# Designing around a methionine on a glyoxalase-family protein

A methionine on one of the target's helices sits in the middle of this binding site, with a proline close by on either side. The target is a glyoxalase/bleomycin resistance protein/dioxygenase superfamily protein from Mycobacteriales, and its partner is a helical minibinder of 78 residues. All structures and binding outcomes here are computed, not measured.

Target sequence: MKAEDLFHMGIVSDDPSATREQLTALLGYEWGPAIGGPTAVTLPSGEVTLEFGCSYSVSVPRLEVVAAIPGTLWEPVAGSGIHHLGYWSDDIGADTAELVRGGYVVEATRSAGGLPFFAFLRGDNGIRMELVTRAAEPMMQPCWAAQS

Starting binder: GFDLEKEMEEVEEEVKEAMKKGDLGKALEILAKAFKKWKKYFGISFEIIDFFFELIVKYIKDDPGFAEFLEKLAEELR

Modelled complex:
């Protein structure tokens, strides 16, 4: 995993449409389609199905705005407002292990078909990283395509 | 009506058959066509993304042409 693999910065918002509207008005961000649905994730407390809702910017450097899910790690962040840094990973297992050796703690994982899809990790310095499998990148392209 | 589970089963079988022959071009055609069709009916969801991810990893990721396949699929889906 390398610095160049950073592909988005995540923002979690209690009012995603207001957040997107503000970023558009102030900075000219354009937004891809709303993406969401029930998703099974593994938390420290066990497996749970959560209703995700998010949008990626068409504009780069790319932002993701995620609807808050109270009681989970997906809550708004005070201060900077940046919830996580999202990196492509060619081997989530190996990259997770390396981050854990570096003092990061796994906050959530998600698998599809028994294969790792994403992992969220947080360091004691407060940095939260999301690792996303690069094998999913083709299907994610429409997530940041301009809406017609 | 439209039955996504049945469509998914058919697409998986078609991809599996294409990859038995080593036909990455056919696998690309099958996946791109299905994704565009299902996006029209359902929008983009993690269920659909997961399905394609699973097929790619099960049948395609070990092929020598995998990196080029990913690039072509990304281009098709832009």
């Amino acid at each position: 995993m390398k610095a160049e693999d950073l592909f988005h910065m995540g923002i979690v918002s209690d009012d995603p449409s207001a957040t997107r509207e503000q970023l558009t008005a102030l900075l000219g961000y354009e937004w891809g389609p709303a993406i969401g649905g029930p998703t099974a994730v593994t938390l420290p407390s066990g497996e749970v199905t959560l209703e995700f809702g998010c949008s990626y910017s068409v504009s780069v450097p790319r932002l993701e705005v995620v609807a808050a899910i109270p009681g989970t790690l997906w809550e708004p962040v005070a201060g900077s407002g940046i919830h996580h840094l999202g990196y492509w990973s060619d081997d989530i297992g190996a990259d997770t292990a390396e981050l854990v050796r570096g003092g990061y703690v796994v906050e959530a994982t998600r698998s599809a078909g028994g294969l790792p899809f994403f992992a969220f990790l947080r360091g004691d310095n407060g940095i939260r990283m999301e690792l996303v499998t690069r094998a999913a990148e083709p299907m994610m392209q429409p997530c940041w395509a301009a809406q017609s | 009506g439209f039955d996504l589970e049945k469509e998914m089963e058919e697409v998986e079988e078609e991809v599996k058959e294409a990859m038995k022959k080593g036909d990455l071009g056919k696998a690309l055609e099958i996946l791109a066509k299905a994704f565009k069709k299902w996006k029209k009916y359902f929008g983009i969801s993690f269920e659909i993304i997961d399905f394609f991810f699973e097929l790619i990893v099960k049948y395609i990721k070990d092929d020598p042409g995998f990196a080029e396949f990913l690039e072509k699929l990304a281009e098709e889906l832009r």

The methionine, M139, is surrounded by binder F35, I49, F52, I56 and L77. The binder's third helix also reaches the target's strands, while its fourth covers target P138. Each step changes the best binder so far, called the reference.

## The strands beside the third helix

Q: Step 1 changes V to F at position 57. Which is predicted to bind more tightly, variant or reference?

A: The reference. Valine, on the third helix, rests against target L115. Phenylalanine keeps that contact and adds target A135, so the contacts leave the drop unexplained, though the ring may be too bulky.

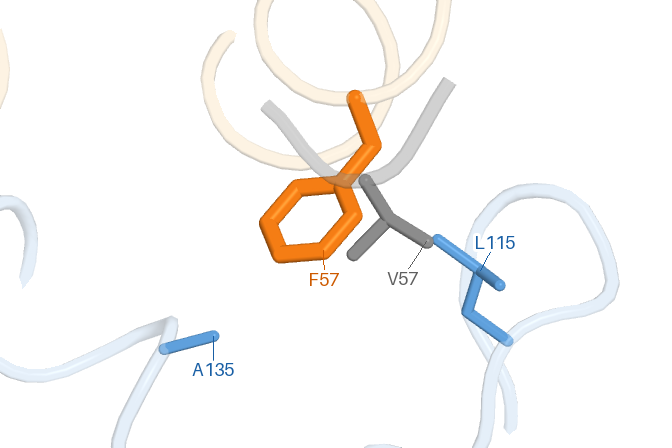
V to F at position 57 beside target L115 and A135, with the old side chain gray, the new one orange and target residues blue. Each close-up shows one of several predicted models, with close polar atoms joined by dashes; the text goes by what most predictions agree on, which may be fewer bonds.

Q: Would F to L at position 53, with E to T at position 54, alter predicted binding?

A: Essentially no, and the reference stays. On the third helix, leucine keeps target F117 and A135 but loses A112, L115 and T133. Threonine touches target G113 without glutamate's hydrogen bond to its backbone. These losses cost surprisingly little.

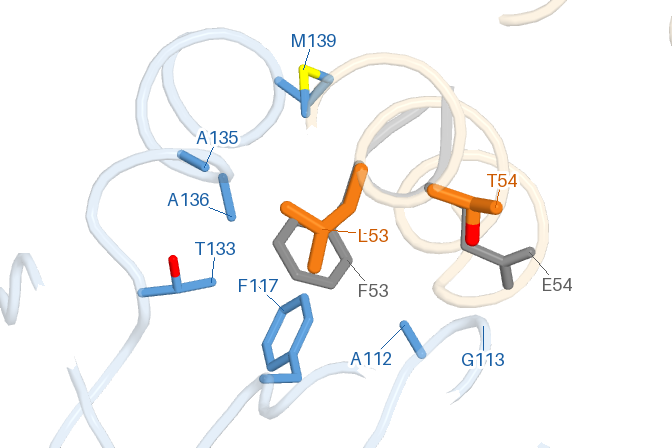
F to L at position 53 and E to T at position 54, near target G113, F117 and A135.

## The fourth helix and the scaffold

Q: Is it true that L to N at position 73 leaves binding unaffected?

A: No, predicted binding drops sharply. Leucine lies against target P138, whereas the asparagine variant cannot be placed reliably. A polar amide is probably a poor partner for proline's nonpolar ring.

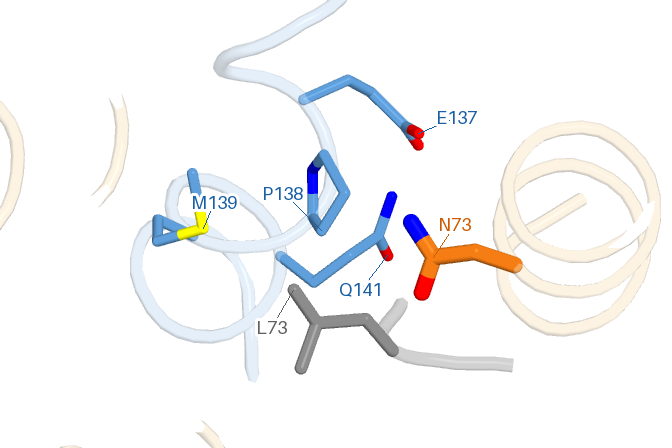
L to N at position 73, overlaid on the earlier pose near target P138 and M139.

Q: I'm considering ordering L to I at position 77. Is it expected to bind better or worse?

A: Worse. Both side chains touch target M139 and P142, but binder L73 loses target P138, and binder R78 stops resting against target Q141. Isoleucine branches nearer the backbone and may shift the fourth helix.

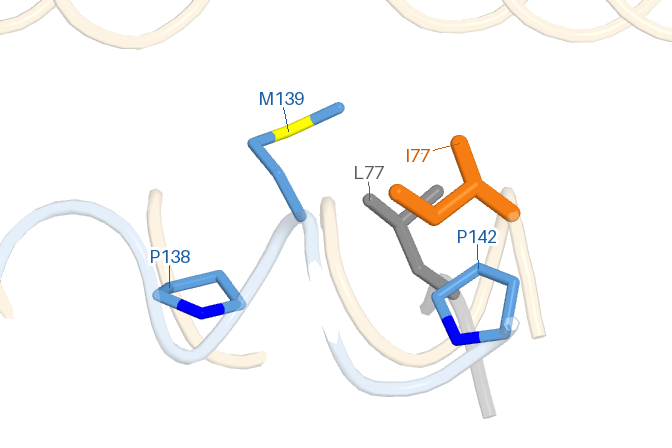
L to I at position 77, with target P138, M139 and P142.

Q: With D to M at position 63, would the modelled complex be more or less stable?

A: About equally stable, so the change is not kept. Neither residue makes lasting contact with the target from this loop. Binder F46 loses touch with target F52 at no apparent cost.

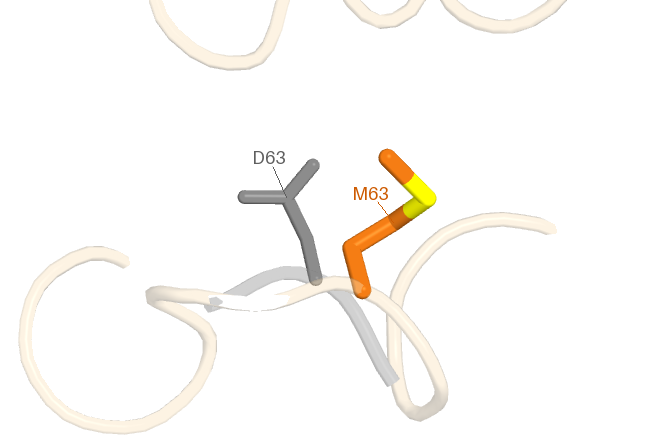
D to M at position 63, with no target residue close enough to draw.

Q: Compare V to T at position 11 with the reference: which is predicted to bind more tightly?

A: The variant, which becomes the reference. Neither side chain on this first helix steadily touches the target, but binder L70 gains target A135 and binder L77 gains target P138. The benefit may come indirectly, through the seating of the fourth helix.

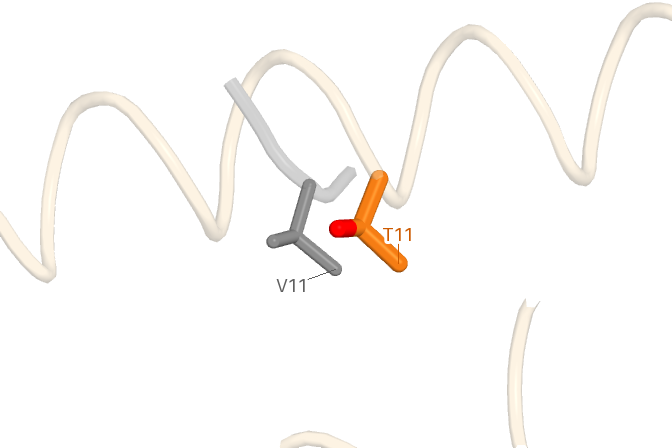
V to T at position 11, with no target residue within drawing range.

Q: Would L to Y at position 77 make the binder hold the target any differently?

A: Yes, far more weakly in the prediction. Leucine now sits against target P138 and M139, while tyrosine yields no dependable bound arrangement. Together with the isoleucine result, this suggests that leucine's particular shape matters.

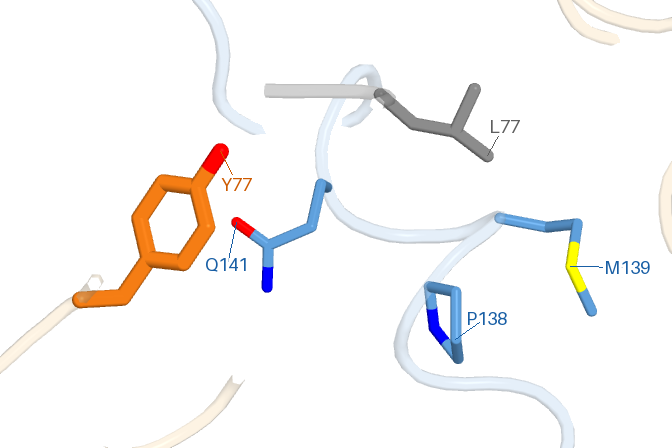
L to Y at position 77, overlaid on the earlier pose near target P138, M139 and Q141.

## Between the methionine and the strands

Q: Is it true that F to H at position 46, with V to D at position 57, leaves binding unaffected?

A: No, predicted binding falls steeply, and the binder's placement becomes uncertain. In the reference, binder F46 touches target G36 and binder V57 touches target L115. Burying a charge against leucine could be costly, but both changes make the third helix more polar and either could be responsible.

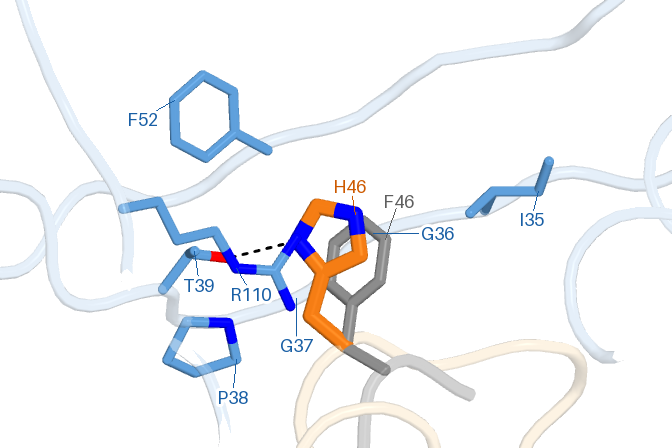
F to H at position 46, near target I35, G36, T39 and F52.

Q: Suppose I order G to K at position 43 with F to L at position 52. Should I expect better or worse binding?

A: Worse. The loop glycine has no steady target partner, and lysine only grazes target A34. Leucine still meets target M139, with less surface than phenylalanine offers. Contacts also slip elsewhere, including binder I44 with target C143. The two changes cannot be judged separately.

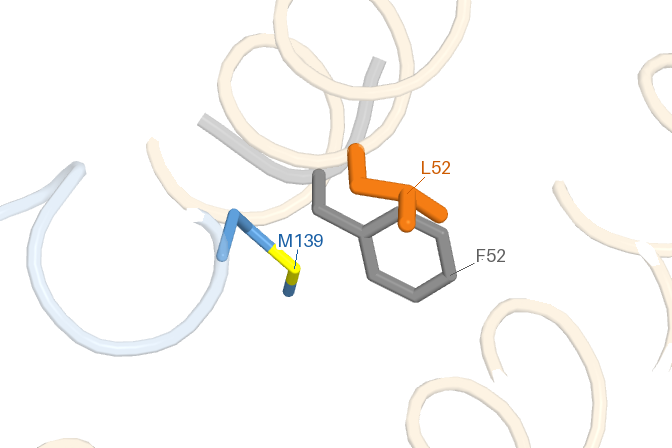
F to L at position 52, beside target M139.

Q: If F to R at position 53 goes in, is the computed complex more or less stable?

A: Less stable. Arginine forms hydrogen bonds to the backbone of target L115 and P116 but gives up the ring's contacts with target A112 and F117. The new bonds may not repay the cost of putting a charge in a largely nonpolar pocket.

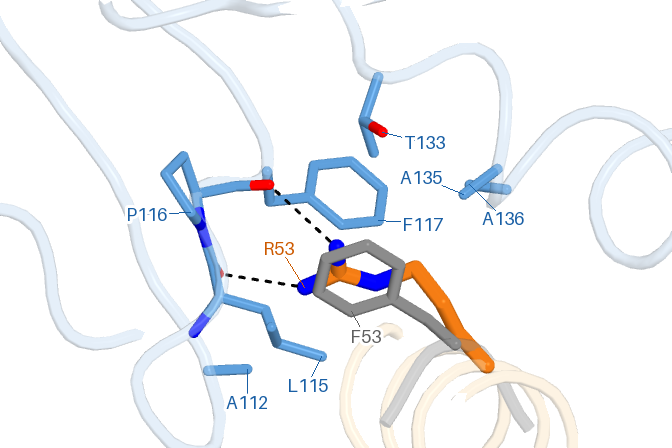
F to R at position 53, among target L115, P116, F117 and T133.

Q: Between I to W at position 49 and the reference, which has the tighter predicted binding?

A: The reference. Isoleucine spans target F117 and M139, while tryptophan trades F117 for M140. Binder E54 also loses its hydrogen bond to target G113, suggesting that the large ring nudges the third helix.

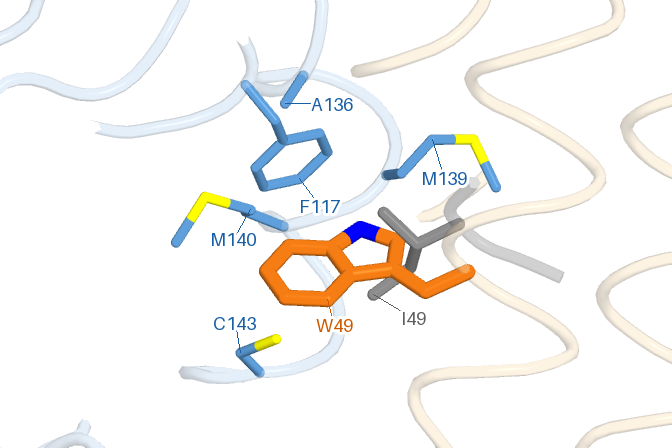
I to W at position 49, with target F117, M139 and M140.

Q: Would F to Y at position 53 make any difference to binding?

A: Yes, predicted binding strengthens, and this becomes the reference. Tyrosine keeps the ring's contacts with target A112, L115, F117, T133 and A135, and adds a hydrogen bond to the backbone of target P116. Unlike arginine, it seems to gain a polar partner without sacrificing fit. The variant wins even though binder E54 loses its bond to target G113.

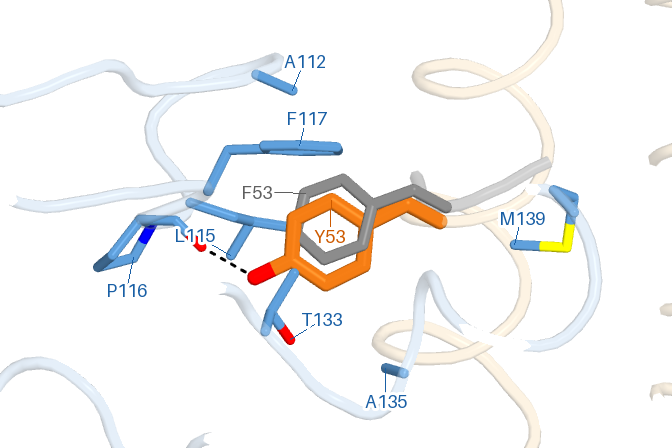
F to Y at position 53, among target L115, P116, F117 and T133.

## Around the target's helix

Q: Is it true that F to Y at position 35, with I to L at position 44, leaves binding unaffected?

A: No, predicted binding drops a long way. On the second helix, tyrosine keeps target M139 and P142 and adds a hydrogen bond to the M139 backbone. The loop leucine keeps target P142 and C143 and adds I35. However, binder I56 loses target M139, and binder Y53 no longer nestles against target P116. This step alone cannot assign blame.

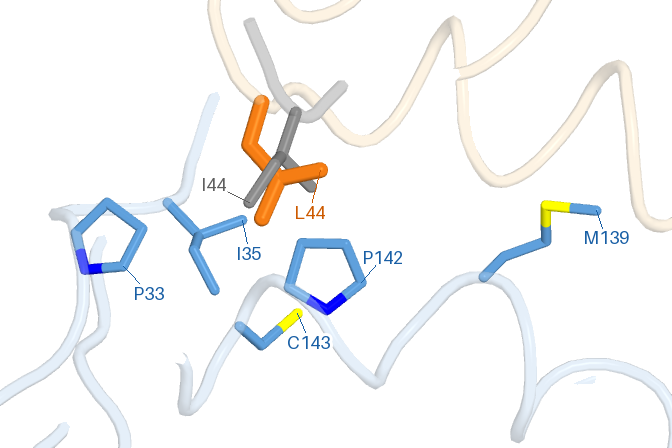
I to L at position 44, near target I35, P142 and C143.

Q: What if I order F to Y at position 35 with E to V at position 54: better or worse predicted binding?

A: Better, and both changes join the reference. Tyrosine again bonds to the backbone of target M139. Valine only brushes target A112, G113 and L115, where glutamate lies closer. The new bond or the removal of a charge could help, but neither is tested alone.

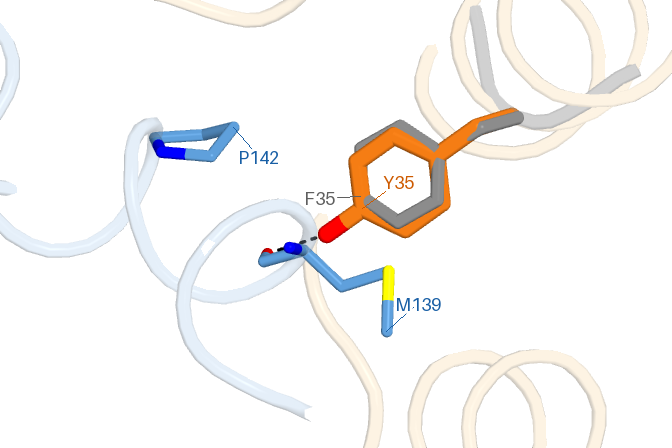
F to Y at position 35, with target M139 and P142.

Q: Would L to R at position 70 make the modelled complex more or less stable?

A: About equally stable, so leucine stays on the fourth helix, touching target A135 and P138. Arginine keeps P138 and forms a salt bridge with target E137, but also approaches the positive target R134. Attraction and repulsion may cancel.

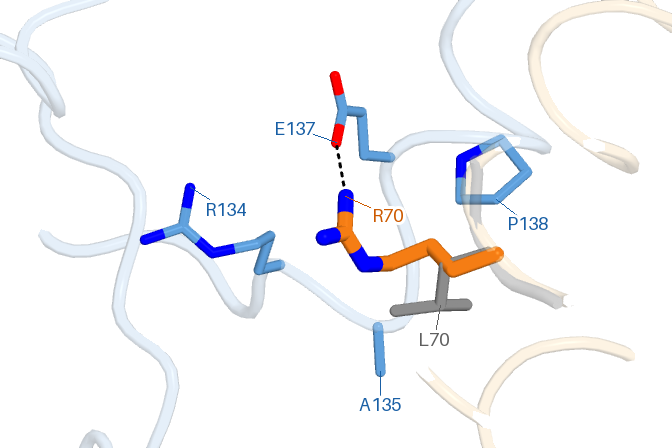
L to R at position 70, near target R134, E137 and P138.

Q: Compare I to L at position 44, plus A to G at position 74, with the reference: which is predicted to bind more tightly?

A: The reference. Leucine adds target P33 and I35 to the loop's contacts, while glycine scarcely reaches alanine's partners, target P138 and Q141. Glycine could also loosen the fourth helix, though the pairing obscures each change's share.

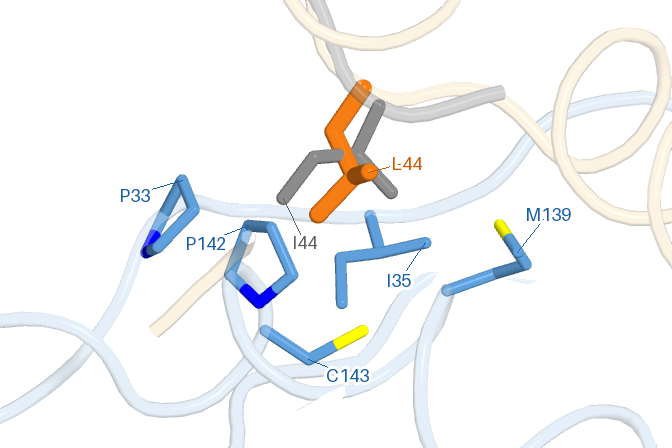
I to L at position 44, with target P33, I35, P142 and C143.

Q: Would I to L at position 44 alter binding on its own?

A: Yes, predicted binding weakens. Leucine keeps target P142 and C143 and adds I35, while binder F46 gains target I35 and G36. The contacts do not explain the loss, but every variant carrying this leucine fares worse, suggesting that the loop prefers isoleucine's shape.

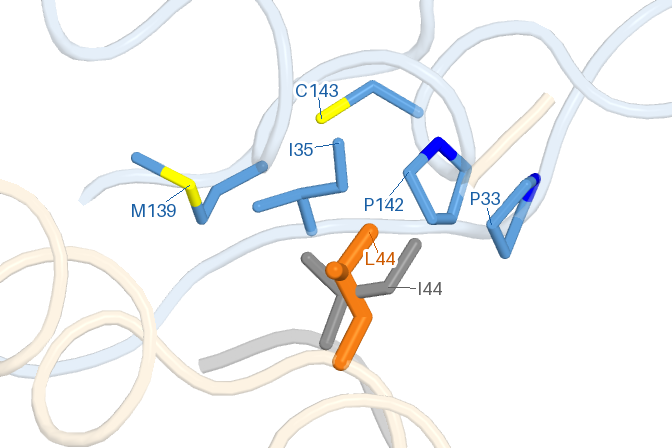
I to L at position 44, beside target I35, P142 and C143.

## Along the third helix

Q: Is it true that Y to L at position 53 leaves binding unaffected?

A: No, predicted binding drops. Leucine retains target F117, T133 and A135 but loses A112, L115 and P116, along with the backbone hydrogen bond. Step 2's leucine variant ties with a phenylalanine reference, so tyrosine's hydroxyl may account for much of this gap.

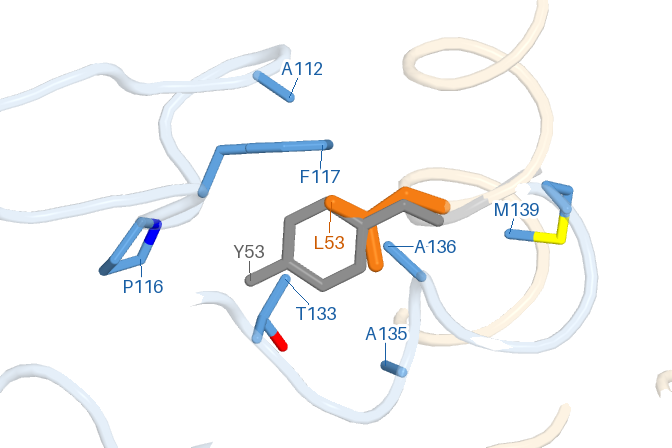
Y to L at position 53, among target P116, F117, T133 and A135.

Q: I'm weighing an order for I to W at position 56 with K to A at position 61. Is predicted binding better or worse?

A: Far worse. Tryptophan keeps isoleucine's contact with target M139, reaches P138 and bonds to the A135 backbone. In the loop, alanine loses lysine's faint contact with target D90. Meanwhile, binder Y35 loses its hydrogen bond and binder K39 leaves target P142. Crowding around the methionine is plausible, though neither change is isolated.

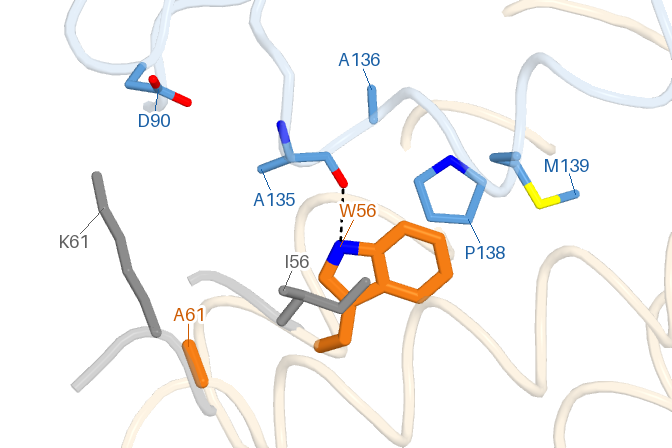
I to W at position 56 and K to A at position 61, with target D90, A135, P138 and M139.

## What this surface wants

The best design comes from step 14 and is predicted to bind far better than the start. It carries V to T at position 11, F to Y at position 35, F to Y at position 53 and E to V at position 54.

Final binder: GFDLEKEMEETEEEVKEAMKKGDLGKALEILAKAYKKWKKYFGISFEIIDFFYVLIVKYIKDDPGFAEFLEKLAEELR

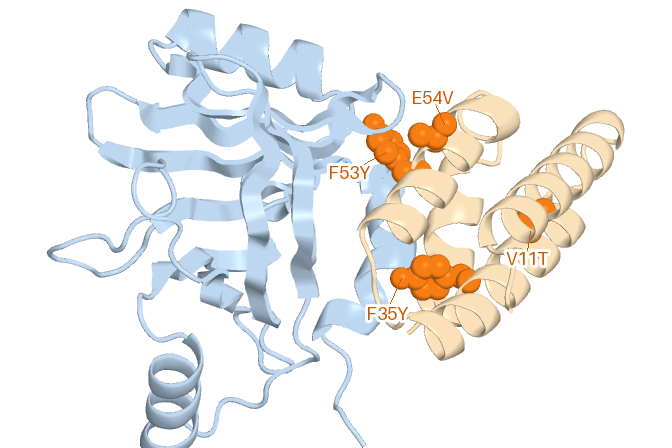
The final complex, with the target pale blue, the binder pale orange and the changed side chains as orange spheres.

The predictions favor a snug nonpolar collar around target M139, made of binder Y35, I49, F52 and I56. Binder L70, L73, A74 and L77 cover target P138, while binder K39 and I44 meet target P142. On the strand side, binder D50 forms a salt bridge with target R110, and binder V57 rests on target L115.

They also favor tyrosines that keep a ring's contacts while bonding to the target's backbone, clearly at position 53 and possibly at 35, where the gain comes together with valine at 54. Threonine at 11 appears to help from outside the interface.

The modelled results argue against larger rings at binder positions 49, 57 and 77, and perhaps 56. They also discourage asparagine at 73, arginine or leucine in place of Y53, and swapping leucine and isoleucine at 44 or 77. On this surface, a side chain's fit appears to matter more than how many residues it touches.